Engineer: The target is a ferredoxin from Cyanophyceae, though the sequence may cover just one domain of it.
Target sequence: MNSSPIRQVFVCQHLTCSKDGAAKVLATLQQQKIVNVSIKACGCLGLCGSGPIVVVFPDNVYYWHVTPKKALAIIETHLLGNVEIPSMMHPRLHPN
Starting nanobody, numbered straight along its chain: EVQLVESGGGLVQAGGSLRLSCVASGITISDHATAWYRQPPGNERDWVATIIHRTLTYADSVKGRFTVSRDNAKNTLYLQMNSLEPEDTATYYCWDLAYNIWGQGTLVTVSS

The two are predicted to dock like this:
């Protein structure tokens, strides 16, 4: 139906959070080759209390408290299925 | 083509103030997550402040002293730095997440 849009996905690296979560989230996202999707680490966004953070561009969607399971959901629903996941969005960055 | 240019750095005595500017070209800064970082001499680059949409966040070490703002008409990000301390001495960089690009940096030296 729809072609895969070009996307950039960033996983925020937090010094305080990276040992427990962000590295695994990044690895989980990178396990699957997704056409037209780039998946990279990025520096701290100052949202460490909300981490791990996964950002999807150009969609401009910020997911928070991402676990490896949630990363798989992002792959299946958002990156492959082209449907955002509102329940996982950062509430302060995505007010109703 | 896409470029960030910082300015406003200089030498200031402790307790003083400076305002840094980051002028963007080739992108519309209001649509992006943008941030200030700093690199003290001989150290790694540290996060200072971020603006995403209307949300502002600050490193604990600068809260209450630094204010980030954005002028969308001028496509410019600002960092107002007050009550400067010698520990604030660093090269300050602005950064755009979507393009993952940095400016060239502007040096701030705070003397005691």
């Amino acid at each position: 139906m729809n072609s895969s849009p070009i996307r950039q996905v960033f996983v925020c690296q937090h010094l305080t959070c990276s040992k427990d979560g962000a590295a695994k989230v990044l690895a989980t996202l990178q396990q699957q080759k997704i056409v037209n999707v780039s998946i990279k680490a990025c520096g701290c966004l100052g949202l460490c209390g909300s981490g791990p953070i996964v950002v999807v561009f150009p969609d401009n969607v910020y997911y928070w408290h991402v676990t490896p399971k949630k990363a798989l959901a992002i792959i299946e629903t958002h990156l492959l299925g082209n449907v955002e996941i509102p329940s996982m969005m950062h509430p302060r960055l995505h007010p109703n | 083509e896409v470029q960030l240019v910082e300015s406003g750095g200089g030498l200031v005595q402790a307790g003083g103030s400076l305002r840094l500017s980051c002028v963007a070209s080739g992108i519309t800064i209001s649509d992006h997550a943008t941030a200030w970082y700093r690199q003290p001499p001989g150290n790694e680059r540290d996060w200072v402040a971020t603006i995403i949409h209307r949300t502002l966040t600050y490193a604990d070490s600068v809260k209450g002293r630094f204010t980030v703002s954005r002028d969308n008409a001028k496509n410019t990000l600002y960092l107002q730095m007050n009550s400067l301390e010698p520990e604030d001495t660093a090269t300050y960089y602005c950064w755009d997440l979507a393009y993952n690009i940095w400016g060239q940096g502007t040096l701030v030296t705070v003397s005691s």
Every structure and every verdict on binding here is computed; nothing has been measured. The first candidate makes the changes T57E/L97F, one in CDR2 and one in CDR3. How does it do?

Analyst: It ranks worse, so the working design stays as it is. The binder's T57 hydrogen-bonds through its side chain to the backbone of the target's L45 and rests on G46. Its L97 sits among the target's F10, C42, L45, V55 and F57. With both changes, the model no longer settles on a binding pose, so there are no new contacts to compare. One possible reason is that phenylalanine is too bulky for the space leucine fills, but the two changes can't be separated.

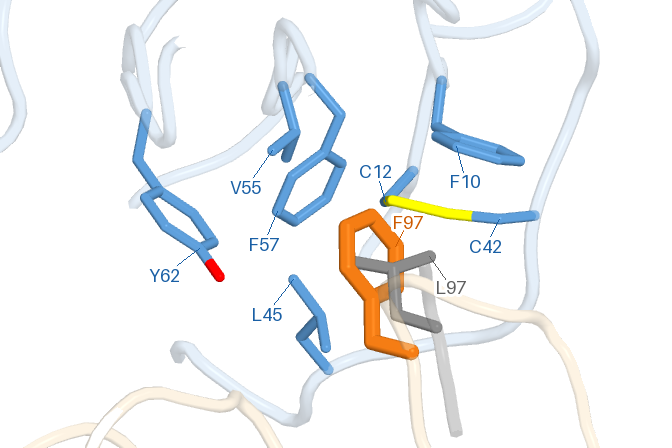
L97F in close-up, old side chain gray and new one orange, with the target's F10, C12, C42, L45, V55, F57 and Y62 in blue. These views use one predicted model apiece and draw its polar contacts as dashes; the text follows the consensus of the predictions, so the two can differ.

Engineer: Next is D31F/L97M/A98I, with one change in CDR1 and two neighbors in CDR3. What happens?

Analyst: Predicted affinity falls, and the working design is kept. D31 only grazes the target's N60. L97 has the greasy surroundings just described, while A98 makes a backbone hydrogen bond to the target's Q8 and touches its F57. The prediction gives no dependable pose for the triple change. All three new side chains are hydrophobic, so lost polarity can't explain the CDR3 part; a poorer fit there is a guess.

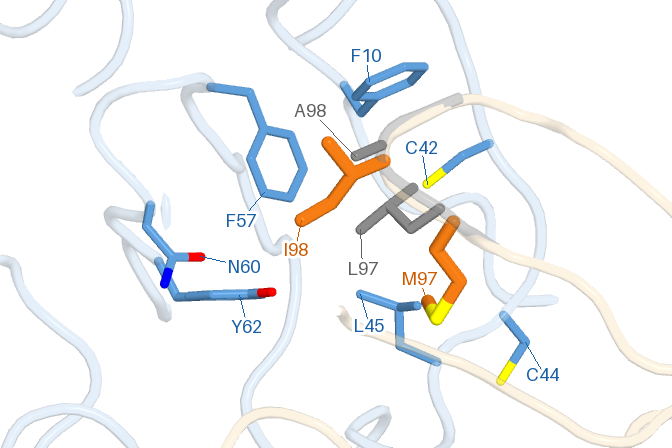
L97M and A98I laid onto the earlier design's pose, with the target's F10, C42, C44, L45, F57, N60 and Y62.

Engineer: And D31P/A98D, which puts an acid at position 98?

Analyst: This candidate is inferior by the score and is dropped. A98 lies against the target's F57, and the pose with D98 can't be trusted enough to show what replaces that contact. A charged side chain probably gains little beside an aromatic ring, though D31P may share the blame.

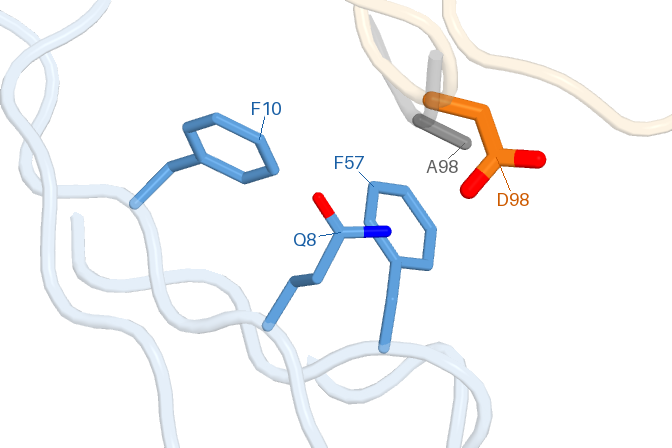
A98D in close-up, with the target's Q8, F10 and F57.

Engineer: Now two CDR2 changes, T50V/I52L. Both are close in size to the originals.

Analyst: They are predicted to be strongly damaging together, and the working design doesn't move. T50's side chain hydrogen-bonds to the backbone of the target's L45, and I52 packs against Y62 and L93. No reliable pose survives. Valine can't make T50's side-chain hydrogen bond, which is a likely part of the cost; the share due to I52L is unknown.

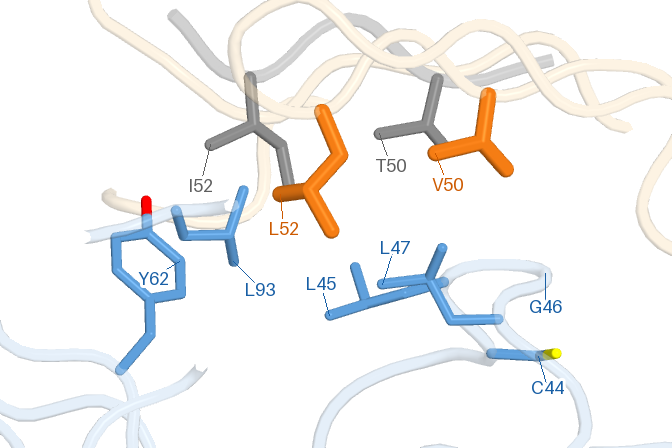
I52L and T50V in close-up, with the target's C44, L45, G46, L47, Y62 and L93.

Engineer: What about A33P/T34L in CDR1?

Analyst: It comes out level with the working design, so it isn't adopted. P33 leans on the target's F57 and Y62, where A33 only brushed Y62. Position 34 has no steady contact before or after. Elsewhere, the binder's W47 loses C44 and its L97 loses V55, so gains and losses may roughly cancel.

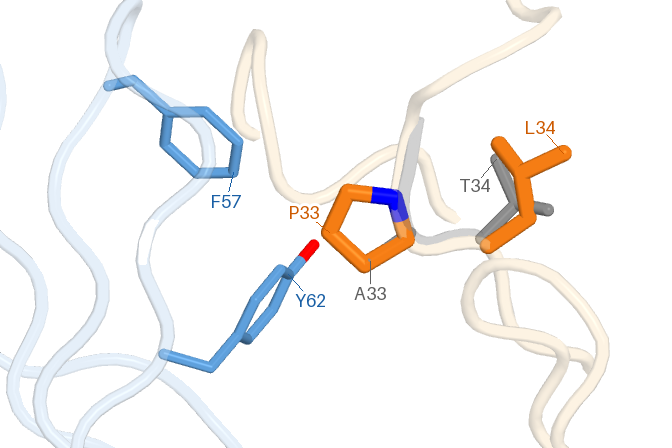
A33P and T34L in close-up, with the target's F57 and Y62.

Engineer: The next candidate is S30D/N100D, adding an acid to CDR1 and another to CDR3.

Analyst: Predicted affinity rises, and both changes are carried forward. The listed contacts don't explain it: position 30 has no steady contact either way, and position 100 rests on the target's F10 both before and after. The target's K40 is close to position 100, so opposite charges may help there.

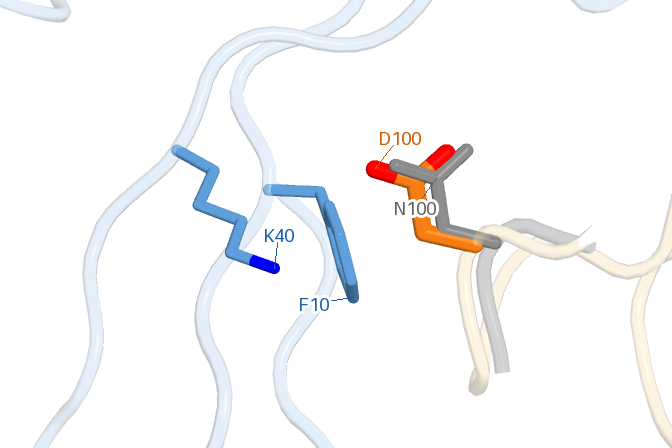
N100D in close-up, with the target's F10 and K40.

Engineer: On that new working design, A33L/I52L comes next. Does more bulk at 33 pay?

Analyst: Not in this pairing, which ranks far worse and is set aside. A33 packs on the target's Y62, while I52 now touches L45, L47, Y62 and L93. With the two leucines, the modelled complex loses its definite pose. Leucine has the same size and greasiness as isoleucine but a different shape, so fit at 52 may matter; extra bulk at 33 is an equally open explanation.

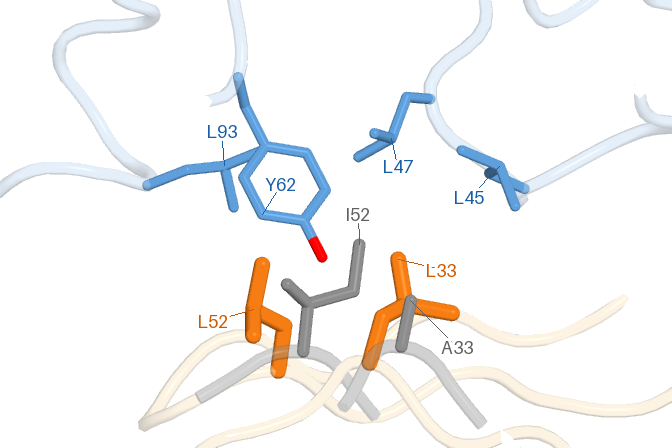
I52L and A33L in close-up, with the target's L45, L47, Y62 and L93.

Engineer: Then T55V/A98M, one change in CDR2 and one in CDR3.

Analyst: This one comes out ahead in the prediction and becomes the working design. V55 keeps T55's contact with the target's L93 and adds R92. M98 still packs on F57, reaches P58 as well, and shows a backbone hydrogen bond to Q8. More hydrophobic surface against the target plausibly helps, though the gain can't be divided between the two.

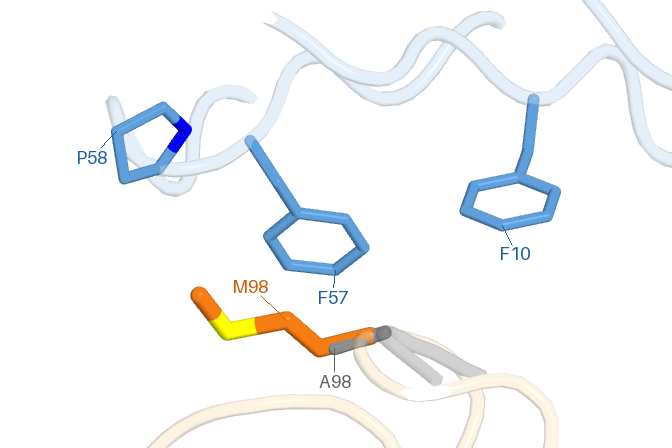
A98M in close-up, with the target's F10, F57 and P58.

Engineer: W95L/L97M alters two CDR3 side chains that face the target. What is the verdict?

Analyst: The pair is predicted to be badly damaging, and the working design stands. W95 covers the target's C42 and L45, and L97 fills its usual place among F10, C42, L45, V55 and F57. The new version has no pose worth reading. Leucine offers much less surface than tryptophan, which may account for some of the fall.

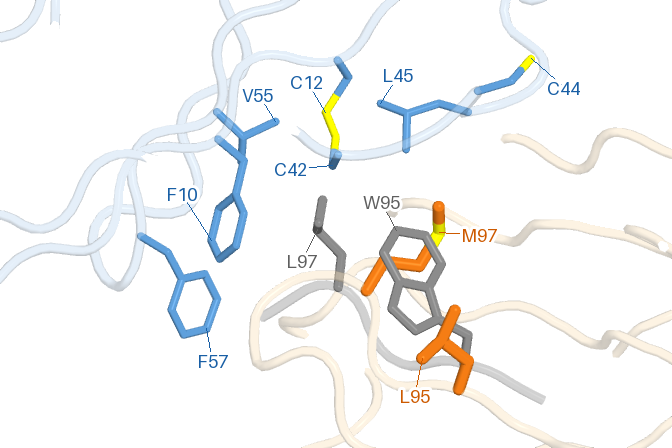
L97M and W95L in close-up, with the target's F10, C12, C42, C44, L45, V55 and F57.

Engineer: Next, three changes at once: I52M/V55Y/M98L.

Analyst: The candidate ranks worse and goes no further. M52 gives up the target's L45 but keeps L47, Y62 and L93. Y55 holds the same R92 and L93 as V55. L98 keeps the backbone hydrogen bond to Q8 and the contact with F57 but loses P58. The binder's H53 also lets go of L93, and its D100 of F10. Looser packing overall fits the result, without singling out a culprit.

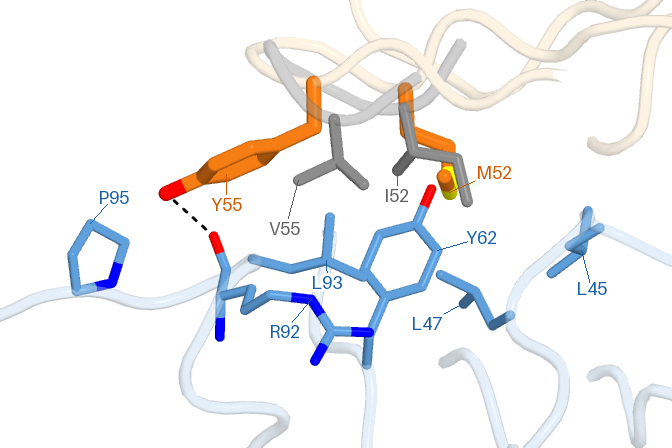
I52M and V55Y in close-up, with the target's L45, L47, Y62, R92, L93 and P95.

Engineer: How about I29L/T50S/H53R?

Analyst: It is superior by the score, so all three changes are kept. R53 still hydrogen-bonds to the backbone of the target's L93 and packs on that residue, and now adds the backbone of N60 and contact with Y62. S50 retains the hydrogen bond to L45's backbone but not the packing. Position 29 touches nothing steadily. Arginine's longer, polar side chain may explain the benefit.

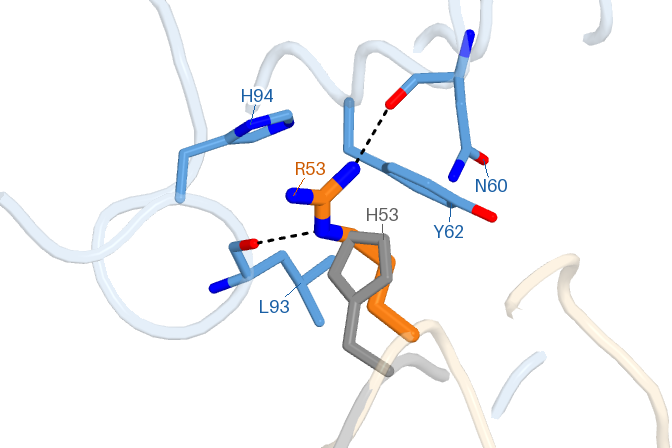
H53R in close-up, with the target's N60, Y62, L93 and H94.

Engineer: D31S/L97M is next, pairing a smaller polar residue in CDR1 with methionine in CDR3.

Analyst: Predicted affinity falls sharply, and the working design remains. D31's side chain now hydrogen-bonds to the target's N60, whereas S31 scarcely reaches it. M97 keeps F10, L45, V55 and F57 but loses C42. The binder's M98 also loses its backbone hydrogen bond to Q8, and D100 its contact with F10. Serine's shorter side chain could explain the loss at N60.

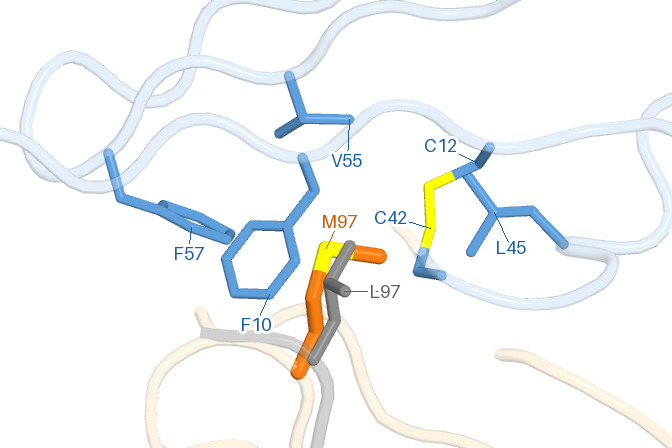
L97M in close-up, with the target's F10, C12, C42, L45, V55 and F57.

Engineer: Now two phenylalanines, H32F/T57F. The second removes a threonine that hydrogen-bonds to the target.

Analyst: The pair is predicted to be advantageous and joins the working design. F57 gives up the hydrogen bond to L45's backbone and the contact with G46, but packs on the target's L47, R92 and L93. F32 keeps H32's contacts with the target's F57 and N60. Nearby, D31 gains a backbone hydrogen bond to N60, and A33 packs on Y62. The broad hydrophobic ring at 57 probably repays the lost hydrogen bond.

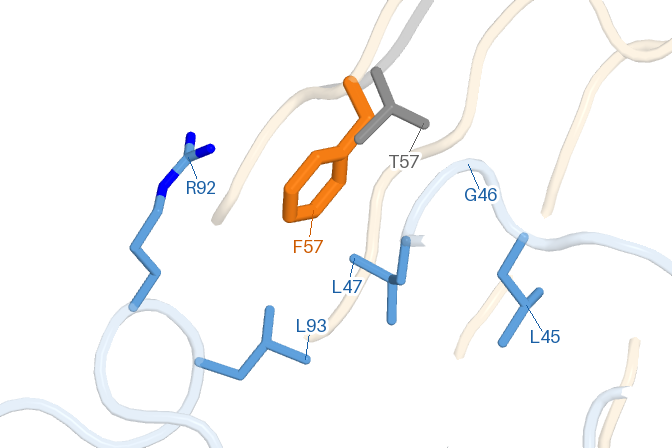
T57F in close-up, with the target's L45, G46, L47, R92 and L93.

Engineer: R53Y/V55F brings more aromatic rings to CDR2. Does that extend the trend?

Analyst: No, it ranks far worse and is rejected. Y53 hydrogen-bonds to N60's side chain and backbone and packs on N60, Y62 and L93, but loses R53's hydrogen bond to L93's backbone and its contact with H94. F55 touches the same R92 and L93 as V55. D31 loses its side-chain hydrogen bond to N60, F32 its contact with N60, and A33 its contact with Y62. Those losses point the right way, but hardly account for so large a drop.

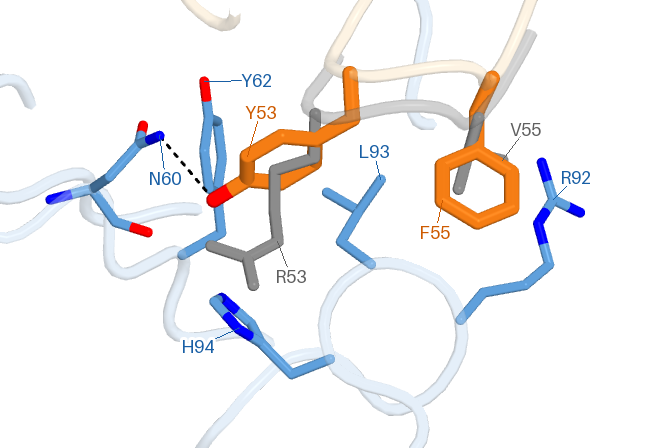
R53Y and V55F in close-up, with the target's N60, Y62, R92, L93 and H94.

Engineer: What if 57 turns acidic, facing the target's R92? The candidate is F57D/M98L.

Analyst: It falls far behind in the prediction, and the working design is unchanged. D57 does form a salt bridge with R92, but the packing on L47 and L93 is gone. L98 loses the backbone hydrogen bond to Q8 and the contact with P58. R53 gains N60, while D31 loses both hydrogen bonds to N60 and A33 loses Y62. One salt bridge seems not to make up for the lost hydrophobic contact.

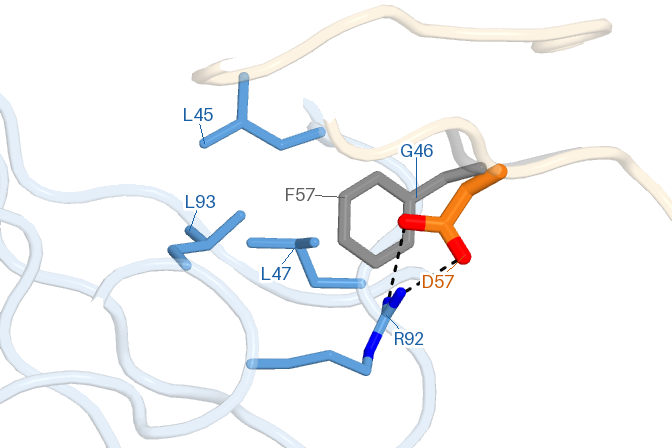
F57D in close-up, with the target's L45, G46, L47, R92 and L93.

Engineer: D31L/L56Y?

Analyst: That is inferior by the score, so neither change is kept. L31 retains the backbone hydrogen bond to the target's N60, but leucine can't supply D31's side-chain one. Position 56 skims R92 with either residue. F32 also loses N60, and A33 loses Y62. The missing polar contact at 31 is a reasonable suspect.

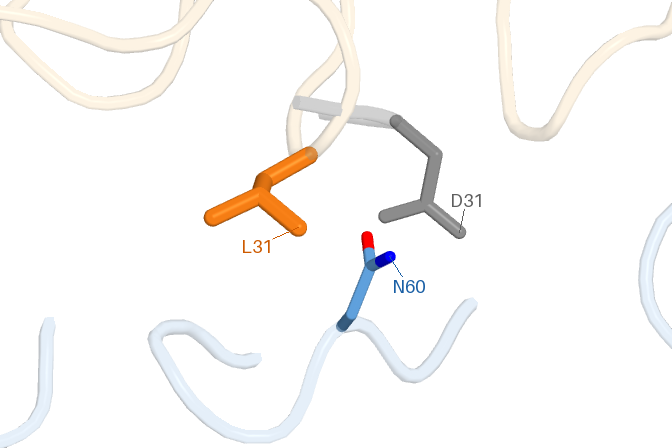
D31L in close-up, with the target's N60.

Engineer: And R53Y/F57V, which returns to two CDR2 positions?

Analyst: Predicted affinity drops a long way, and the candidate is discarded. Y53 again gains hydrogen bonds to N60 but loses the one to L93's backbone. V57 touches only G46, where F57 covers L47, R92 and L93. D31's side-chain hydrogen bond to N60 and A33's contact with Y62 also disappear. Valine's smaller surface probably contributes.

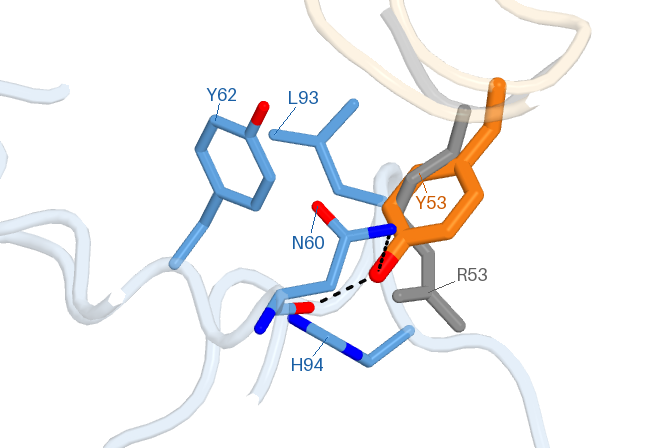
R53Y in close-up, with the target's N60, Y62, L93 and H94.

Engineer: So which design finishes on top, and what does it carry?

Analyst: The working design that took in H32F/T57F is the overall best, and it ranks far better than the start. It carries I29L, S30D, H32F, T50S, H53R, T55V, T57F, A98M and N100D. In its modelled complex, D100 forms a salt bridge with the target's K40.
Final design: EVQLVESGGGLVQAGGSLRLSCVASGITLDDFATAWYRQPPGNERDWVASIIRRVLFYADSVKGRFTVSRDNAKNTLYLQMNSLEPEDTATYYCWDLMYDIWGQGTLVTVSS

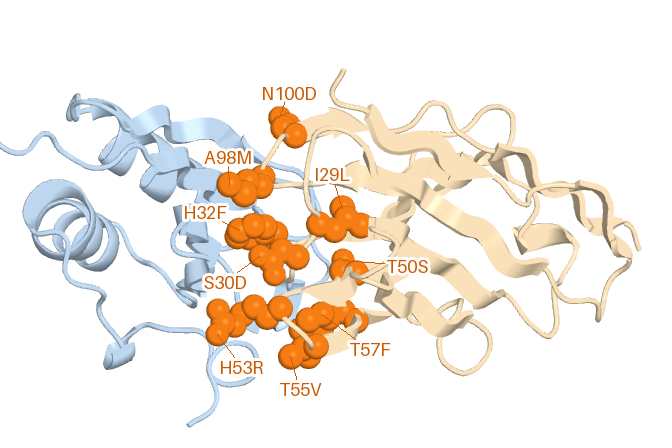
The whole final complex, target pale blue and binder pale orange, with the side chains that differ from the start as orange spheres.

Engineer: What does this target want from a binder?

Analyst: The predictions favor a hydrophobic center with polar contacts around it. In CDR3, keep L97 among the target's F10, C42, L45, V55 and F57, and W95 over C42 and L45. Every candidate that replaced either one fell, though always with another change alongside. Position 98 seems to suit methionine; isoleucine, aspartate and leucine all appeared in losing combinations. At 100, an acid near K40 looks favorable.

In CDR2, isoleucine is the safest choice at 52, since leucine and methionine both came with losses. Position 50 seems to want a small hydroxyl side chain that can hydrogen-bond to L45's backbone. At 53, arginine looks better than tyrosine, even though tyrosine finds N60. Valine serves at 55, where larger aromatics came with losses. At 57, a broad aromatic against L47, R92 and L93 is favored over an acid or a small valine.

In CDR1, D31 is worth keeping for N60, phenylalanine suits 32, and 33 is best left small. The things to avoid are trading hydrophobic cover for a lone charge, and assuming that a similar-sized side chain will fit. Most of these changes were tried in company, so each lesson is a lead to test singly, not a settled rule.